A binder to this site on a transthyretin/hydroxyisourate hydrolase domain-containing protein from Pseudomonadota faces a problem of mixed chemistry. Hydrophobic side chains lie among histidines, charged groups and exposed backbone, and covering the greasy parts risks stripping water from their polar neighbours.

Target: MATVSSHILNAVDGTHAAGVAVRLINLGTGETLFDTMTDAGGRLKEVVSRIDRDAEYELTFDVGAYWVARGIAPRMREIVLRFGMPDDDGTYHSPIIASPNGYSVWTSE

Starting minibinder, 80 residues: SVLVEKIEAALRRAYPDIASIEVEDDEGFIILTVRRADGSLLLLAMVELSDDDEYARIQLSRNGRPYEAEFRNGEIYRVQ

The predicted pose of the binder on its target:
Amino acid sequence: MATVSSHILNAVDGTHAAGVAVRLINLGTGETLFDTMTDAGGRLKEVVSRIDRDAEYELTFDVGAYWVARGIAPRMREIVLRFGMPDDDGTYHSPIIASPNGYSVWTSE
Amino acid sequence: SVLVEKIEAALRRAYPDIASIEVEDDEGFIILTVRRADGSLLLLAMVELSDDDEYARIQLSRNGRPYEAEFRNGEIYRVQ
């Protein structure tokens, strides 16, 4: 079983971005593995089973809805990460610093 | 840690208006949230952890703008 996680920081005020919708899709099958929201600490942590080590996965963050709820209408609505999970017991952590019209993301190697 | 303490010291030299630095562990990274005395955000830093106490890659966000930096030899340098 693999772990998919993130931590989203609001670059405007330094708070944690709670309530950001996040979904993970297997692009090979079209299956949605989870569709959830970041918690009060701006964190996502989901354990997923039955990983296909040859598949590409897509992790999507609906940051646009988060900013709209805060009175900002950014042009960029989603952050989309595509990656493989070659270690089916691995941890895939992608923390994000998010601004209304920009972001940075880093994954550990 | 020694690395984080060195990075905090370098930040305080570069930005004399720092009032607080909050440190969070984040699964192989350290998040530094840096604020002024009025509570406003001065910058965010995400530090990639390693076994090296003398070097780190850093993602910085200041004034809503991200940039990459390195910590080396006690100083923070912007990487193009």
């Amino acid at each position: 079983m693999a772990t998919v996680s993130s931590h989203i920081l609001n670059a405007v005020d330094g708070t944690h971005a709670a309530g950001v919708a996040v979904r993970l899709i297997n692009l090979g099958t079209g299956e949605t593995l989870f569709d959830t929201m970041t918690d009060a600490g701006g964190r996502l942590k989901e354990v997923v089973s039955r990983i296909d080590r040859d598949a590409e996965y897509e992790l999507t963050f609906d940051v646009g809805a988060y900013w709209v709820a805060r009175g900002i209408a950014p042009r960029m609505r989603e952050i989309v990460l595509r990656f493989g999970m070659p270690d089916d017991d691995g941890t895939y952590h992608s923390p994000i610093i998010a601004s209304p019209n920009g972001y940075s993301v880093w994954t550990s190697e | 840690s020694v690395l984080v303490e060195k990075i905090e010291a370098a930040l305080r030299r570069a930005y004399p208006d720092i009032a607080s630095i909050e440190v969070e562990d984040d699964e192989g990274f350290i998040i530094l949230t840096v604020r002024r005395a009025d509570g406003s955000l001065l910058l965010l830093a995400m530090v990639e952890l390693s076994d090296d106490d003398e070097y780190a890659r850093i993602q910085l966000s200041r004034n809503g703008r991200p940039y990459e930096a390195e910590f080396r030899n006690g100083e923070i340098y912007r990487v193009q």

All structures and binding outcomes here are computational predictions, and none comes from an experiment. Each mutant is made from the running best and compared with it, and its substitutions are carried forward only if computed binding goes up.

## Mutant 1: L41A

Binder L41 sits in a loop, against target D13 and G14. With L41A, computed binding goes down. Alanine still touches D13 but loses G14, probably because a methyl group is too short to cover this target loop.

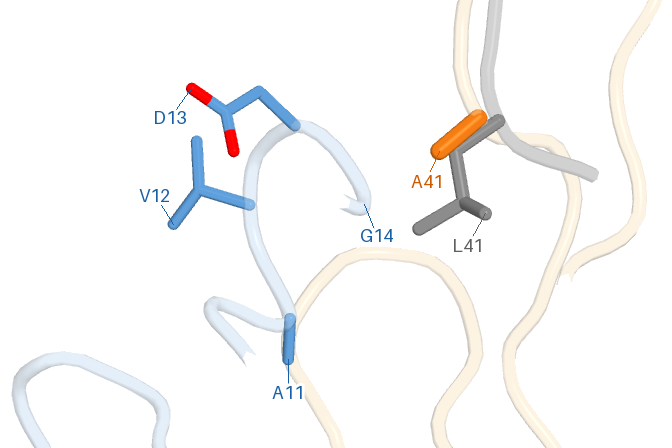
L41A beside target A11, V12, D13 and G14, with the old side chain gray, the new one orange and target residues blue. Only one of the repeated predictions is pictured each time, with dashes for its possible hydrogen bonds; the text follows the consensus of the predictions, so the two can differ.

## Mutant 2: R57W

R57W replaces an arginine on binder strand 4 that rests against target W106. Computed binding is essentially unchanged. The new tryptophan only grazes W106, so the two rings apparently form no useful stack.

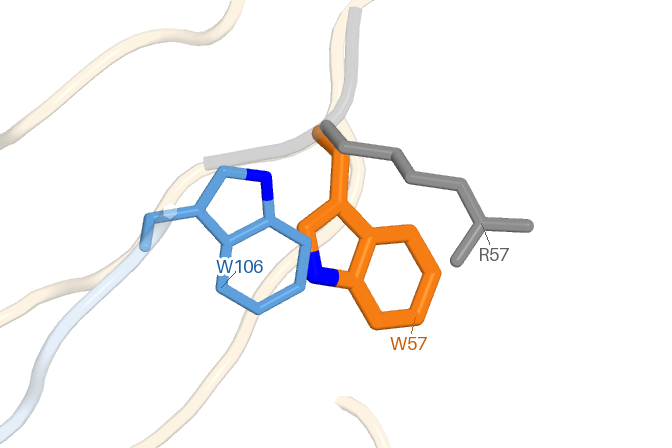
R57W with target W106.

## Mutant 3: P66Y

On binder strand 5, P66 makes only glancing contact with target Y103 and S104. P66Y sends computed binding up and becomes the running best. The tyrosine lies against target I97, S99, G102, Y103 and S104, and hydrogen bonds to S99 and to the backbone of I97 and S99. Binder Q59 also gains a hydrogen bond to target S104. Tyrosine likely suits this patch because its ring covers surface while its hydroxyl satisfies polar groups.

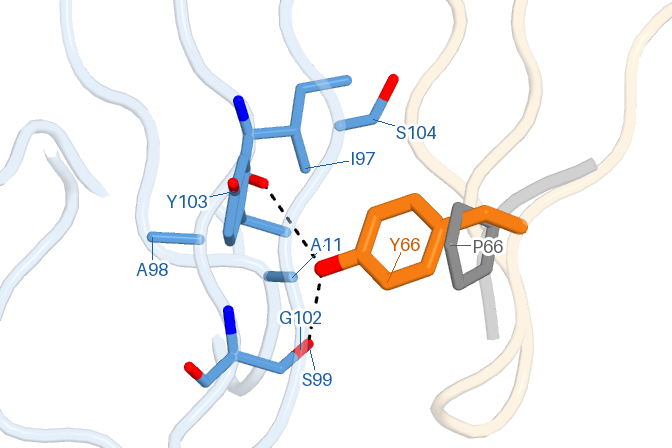
P66Y among target I97, S99, G102, Y103 and S104.

## Mutant 4: L41E

L41E puts a carboxylate where the binder's loop leucine meets target D13 and G14. Computed binding goes down sharply. The glutamate finds no lasting contact, binder L42 takes over D13 and G14, and binder L44 loses G14. Repulsion from D13 plausibly drives this rearrangement.

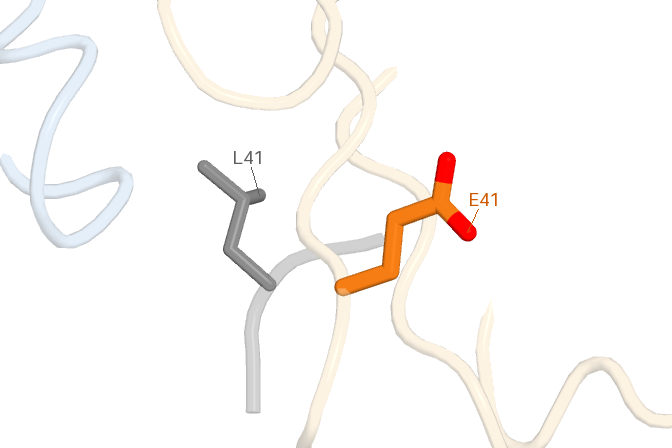
L41E, with the old binder laid onto the new pose and no target residue near enough to draw.

## Mutant 5: L44Q+Y66P

This pair changes binder L44, on strand 3 against target A11, G14 and I97, and removes the tyrosine bonded to target I97 and S99. Computed binding drops. Q44 retains only I97, and the proline just brushes target Y103 and S104. Losing the tyrosine could explain the result alone, so the effect of L44Q is unresolved.

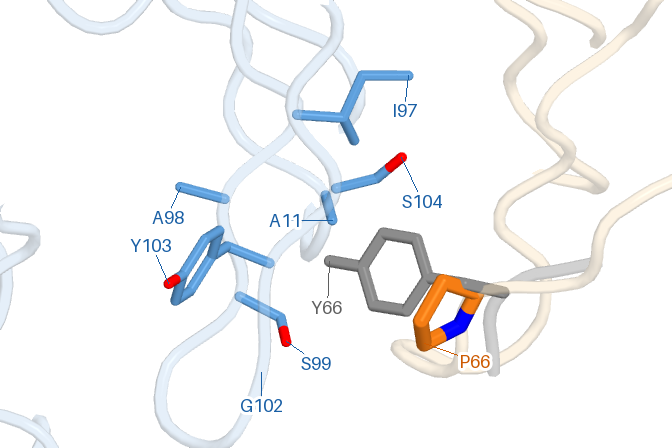
Y66P among target I97, S99, G102, Y103 and S104.

## Mutant 6: E24K

Binder E24, on strand 1, touches target H7, hydrogen bonds to H16 and forms a salt bridge with R43. Reversing its charge takes computed binding down. Lysine merely touches H16, and the likely cost is the lost polar pairing, together with a positive charge near R43.

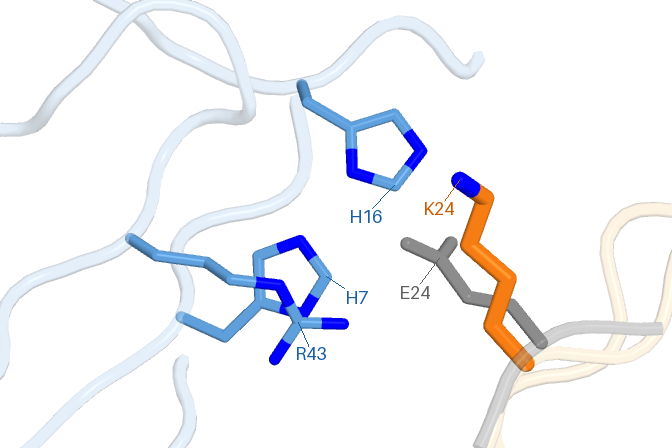
E24K with target H7, H16 and R43.

## Mutant 7: D25I+M46F

On binder strand 1, D25 makes a backbone hydrogen bond to target R43, while M46 on strand 3 covers target P95, I97 and W106. When both are substituted, computed binding goes down. I25 loses the hydrogen bond, and F46 keeps P95 and I97 but trades W106 for target L9 and I96. Binder D26 and L44 also lose target H93 and A11, respectively. Either substitution could be responsible.

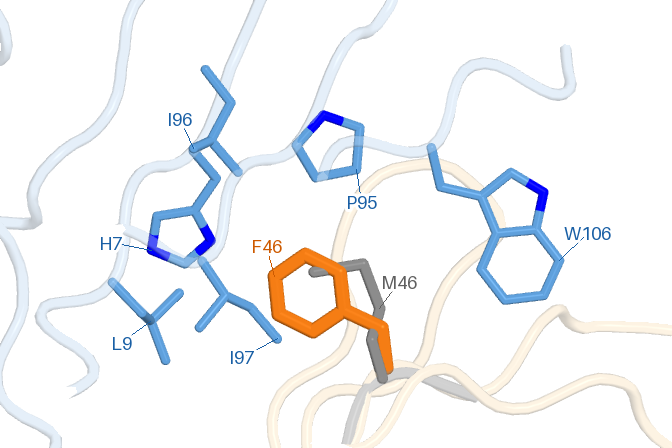
M46F with target L9, P95, I96, I97 and W106.

## Mutant 8: Q59R

Q59R lengthens a side chain on binder strand 4 that hydrogen bonds to target S104 and leans on W106. Computed binding holds level. Arginine keeps both contacts and adds a hydrogen bond to the target V105 backbone, a gain perhaps offset by the cost of desolvating a charge.

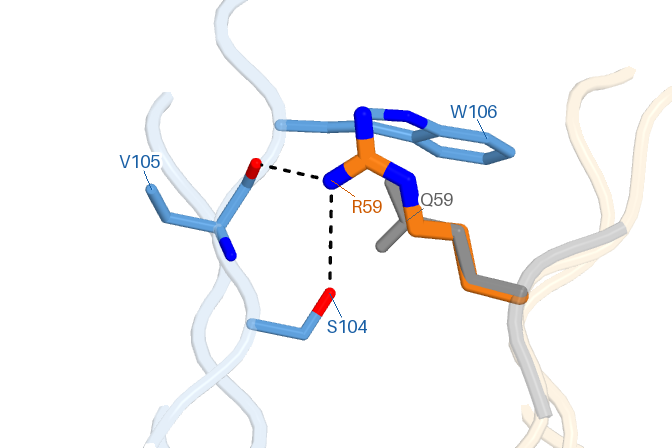
Q59R with target S104, V105 and W106.

## Mutant 9: E48R

Binder E48, on strand 3, touches only target W106. Computed binding goes up with E48R, which joins P66Y in the running best. The arginine stays against W106, hydrogen bonds to the target T107 backbone and forms a salt bridge with E109. A long cation seems to complement this loop, whose own acid may have repelled the glutamate.

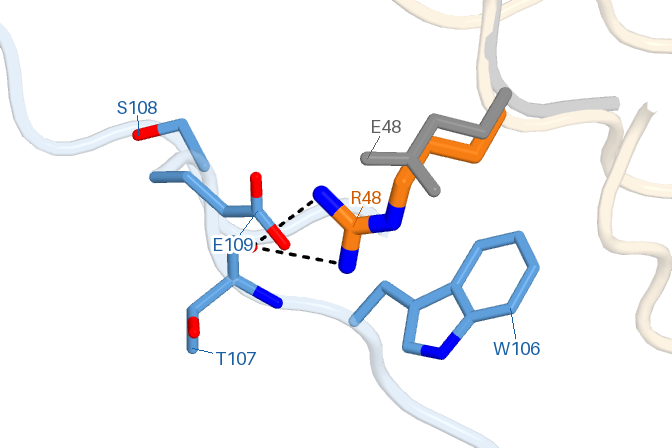
E48R with target W106, T107, S108 and E109.

## Mutant 10: D26E

On binder strand 1, D26 hydrogen bonds to target H7 and H93 and pairs with R43. Adding a methylene leaves computed binding about where it was. Glutamate preserves those polar interactions while neighbouring contacts shuffle, suggesting that the carboxylate can reach its partners at either length.

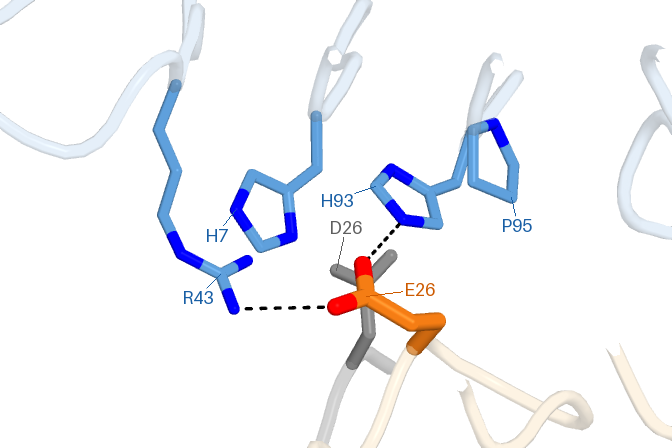
D26E with target H7, R43, H93 and P95.

## Mutant 11: Q59N

In the running best, binder Q59 now contacts just target W106. Shortening it to asparagine makes no appreciable difference to computed binding. N59 keeps W106 and hydrogen bonds to target S104, a bond that may be worth little more than one to water.

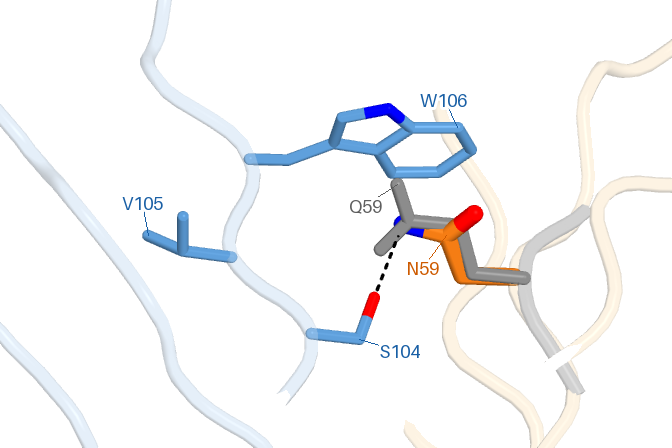
Q59N with target S104, V105 and W106.

## Mutant 12: L41M

L41M swaps the binder leucine covering target D13 and G14 for an unbranched hydrophobic side chain. Computed binding goes down. Like alanine, methionine holds D13 and loses G14, which suggests that leucine's shape matters as well as its greasiness.

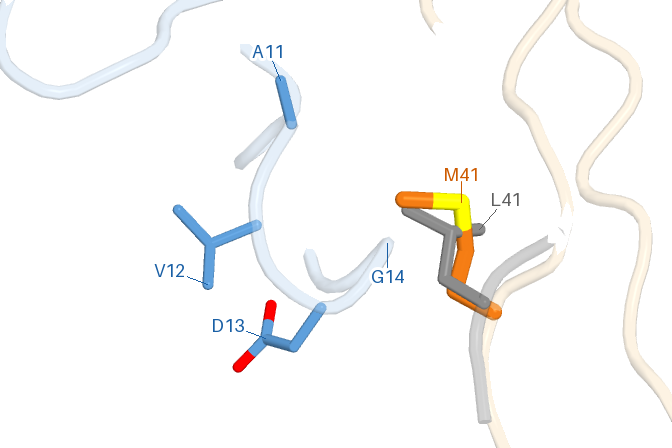
L41M beside target A11, V12, D13 and G14.

## Mutant 13: E27L

From a binder loop, E27 hydrogen bonds to target S5 and lies against H93. Computed binding stays about the same with E27L. Leucine keeps H93 and gives up the hydrogen bond, so that bond probably contributes little.

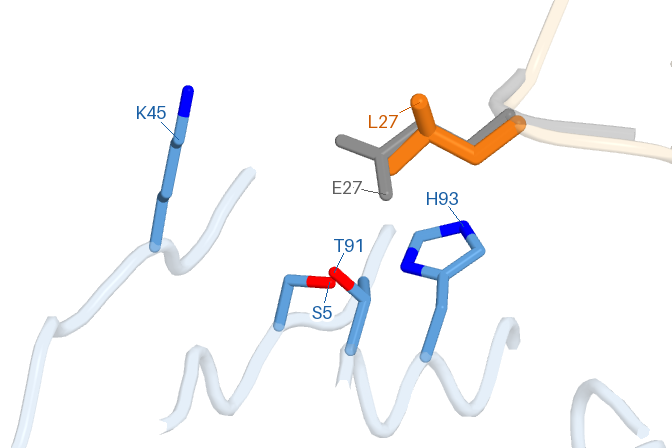
E27L with target S5, K45, T91 and H93.

## Mutant 14: L44R

L44R introduces a charge where binder strand 3 meets target A11, G14 and I97. Computed binding falls steeply, even though arginine touches target L9, G14 and I97 and hydrogen bonds to the backbone of N10, G14 and T15. The contacts alone do not explain the loss. Burying a charge among hydrophobic residues may cost more than those bonds repay.

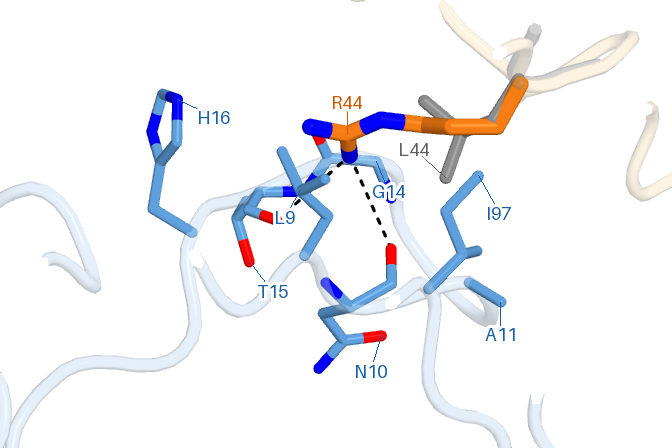
L44R among target L9, N10, A11, G14, T15 and I97.

## Mutant 15: R35Q

Binder R35 reaches from strand 2 to hydrogen bond with the target D13 backbone. Glutamine here brings computed binding down. It has no stable target contact, and the backbone bond between binder D25 and target R43 also disappears. Arginine's reach, and perhaps its charge near D13, appear to matter.

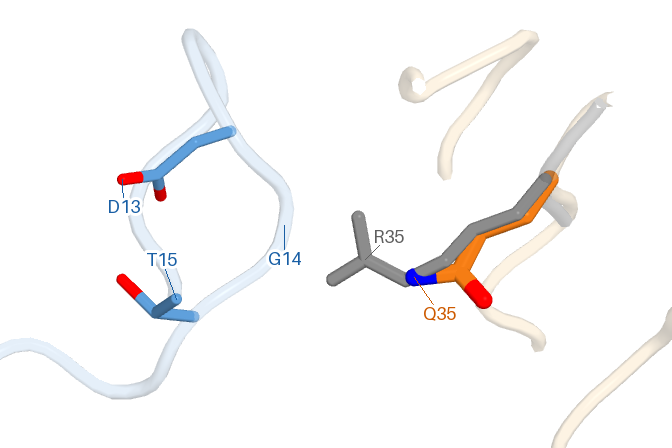
R35Q with target D13, G14 and T15.

## Mutant 16: T33I+Q59R

Binder T33, on strand 2, scarcely reaches target G14, and binder Q59 rests on target W106. With T33I+Q59R, computed binding goes up, and both enter the running best. I33 meets target L9, while R59 keeps W106 and bonds to the V105 backbone. Binder R35 gains a bond to the target G14 backbone as binder L44 leaves G14. Since Q59R alone was neutral, added hydrophobic contact from I33 is an attractive explanation, but that comparison preceded E48R, and T33I is untested alone.

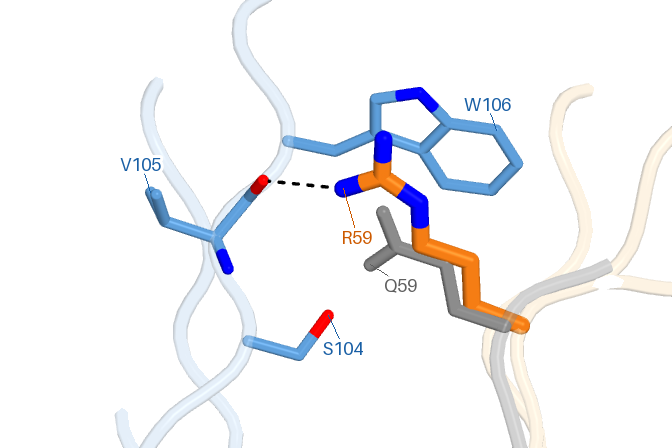
Q59R, from the paired substitution, with target S104, V105 and W106.

## Mutant 17: R48E

R48E restores the original acid where the binder arginine engages target W106, the T107 backbone and E109. Computed binding goes down. Only the W106 contact survives, supporting the idea that arginine's advantage lies in its hydrogen bond and complementary charge.

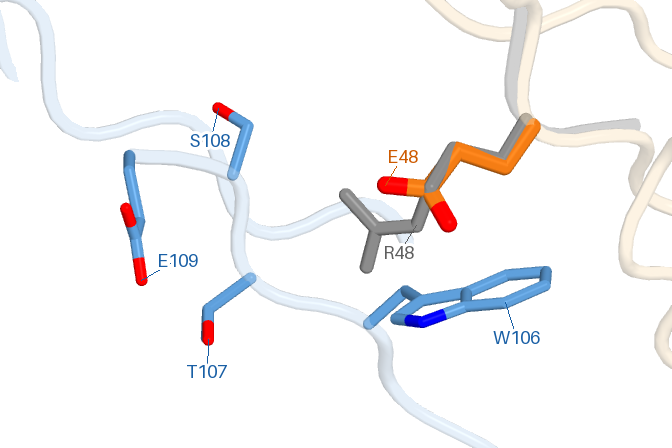
R48E with target W106, T107, S108 and E109.

## Mutant 18: R59E

Binder R59 lies along target W106 and bonds to the V105 backbone. Changing it to glutamate lowers computed binding. E59 still touches W106 but makes no hydrogen bond to the target. Glutamine, asparagine and arginine can all donate one, so the lack of a donor, or the negative charge itself, may be the problem.

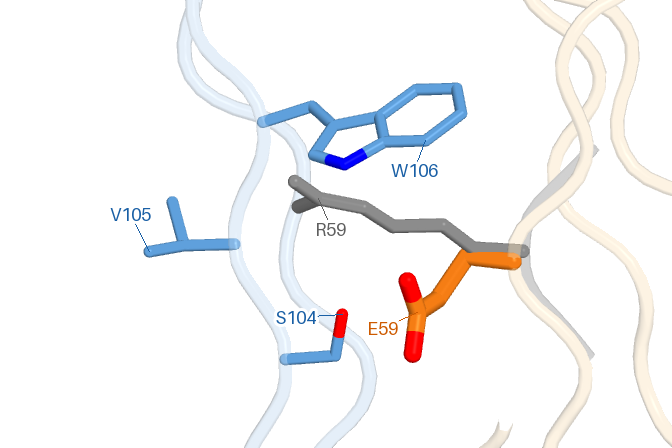
R59E with target S104, V105 and W106.

## What this target wants

The overall best is mutant 16, which carries T33I+E48R+Q59R+P66Y. Its computed binding is far above that of the starting design, and its interface is predicted with confidence.

Final sequence: SVLVEKIEAALRRAYPDIASIEVEDDEGFIILIVRRADGSLLLLAMVRLSDDDEYARIRLSRNGRYYEAEFRNGEIYRVQ

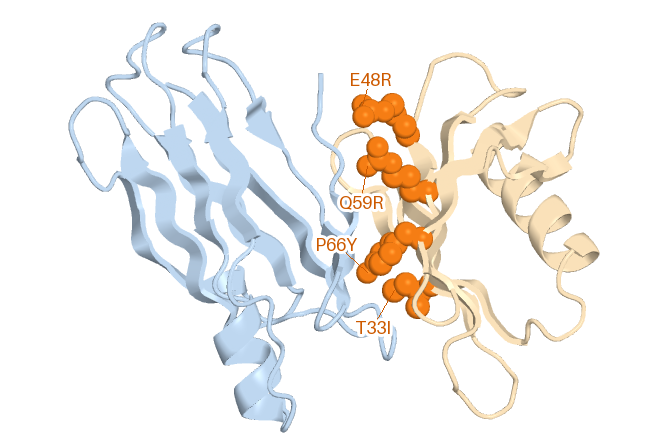
The final complex, with the target pale blue, the binder pale orange and side chains that differ from the start as orange spheres.

The predictions favor a hydrophobic centre, with binder I31, I33, L44 and M46 covering target L9, A11, P95 and I97, and binder F29 against target H93, P95 and W106. They also favor tyrosine at binder position 66, to cover and hydrogen bond with the target around I97 and S99, and leucine at 41, to fit over target D13 and G14.

Around that centre, the predictions favor matched charges. Binder acids at 24 and 26 face the target's histidines and R43, while binder arginines at 35 and 48 reach the target's D13 loop and E109, respectively. Binder position 59 accepts an amide or arginine, and 27 and 57 tolerate the hydrophobic replacements tried.

The changes most costly to computed binding are arginine at 44 and glutamate at 41. It also suffers from alanine or methionine at 41, glutamine at 35, lysine at 24, and an acid at 48 or 59. Extra hydrogen bonds appear to help only when the side chain making them also suits its surroundings.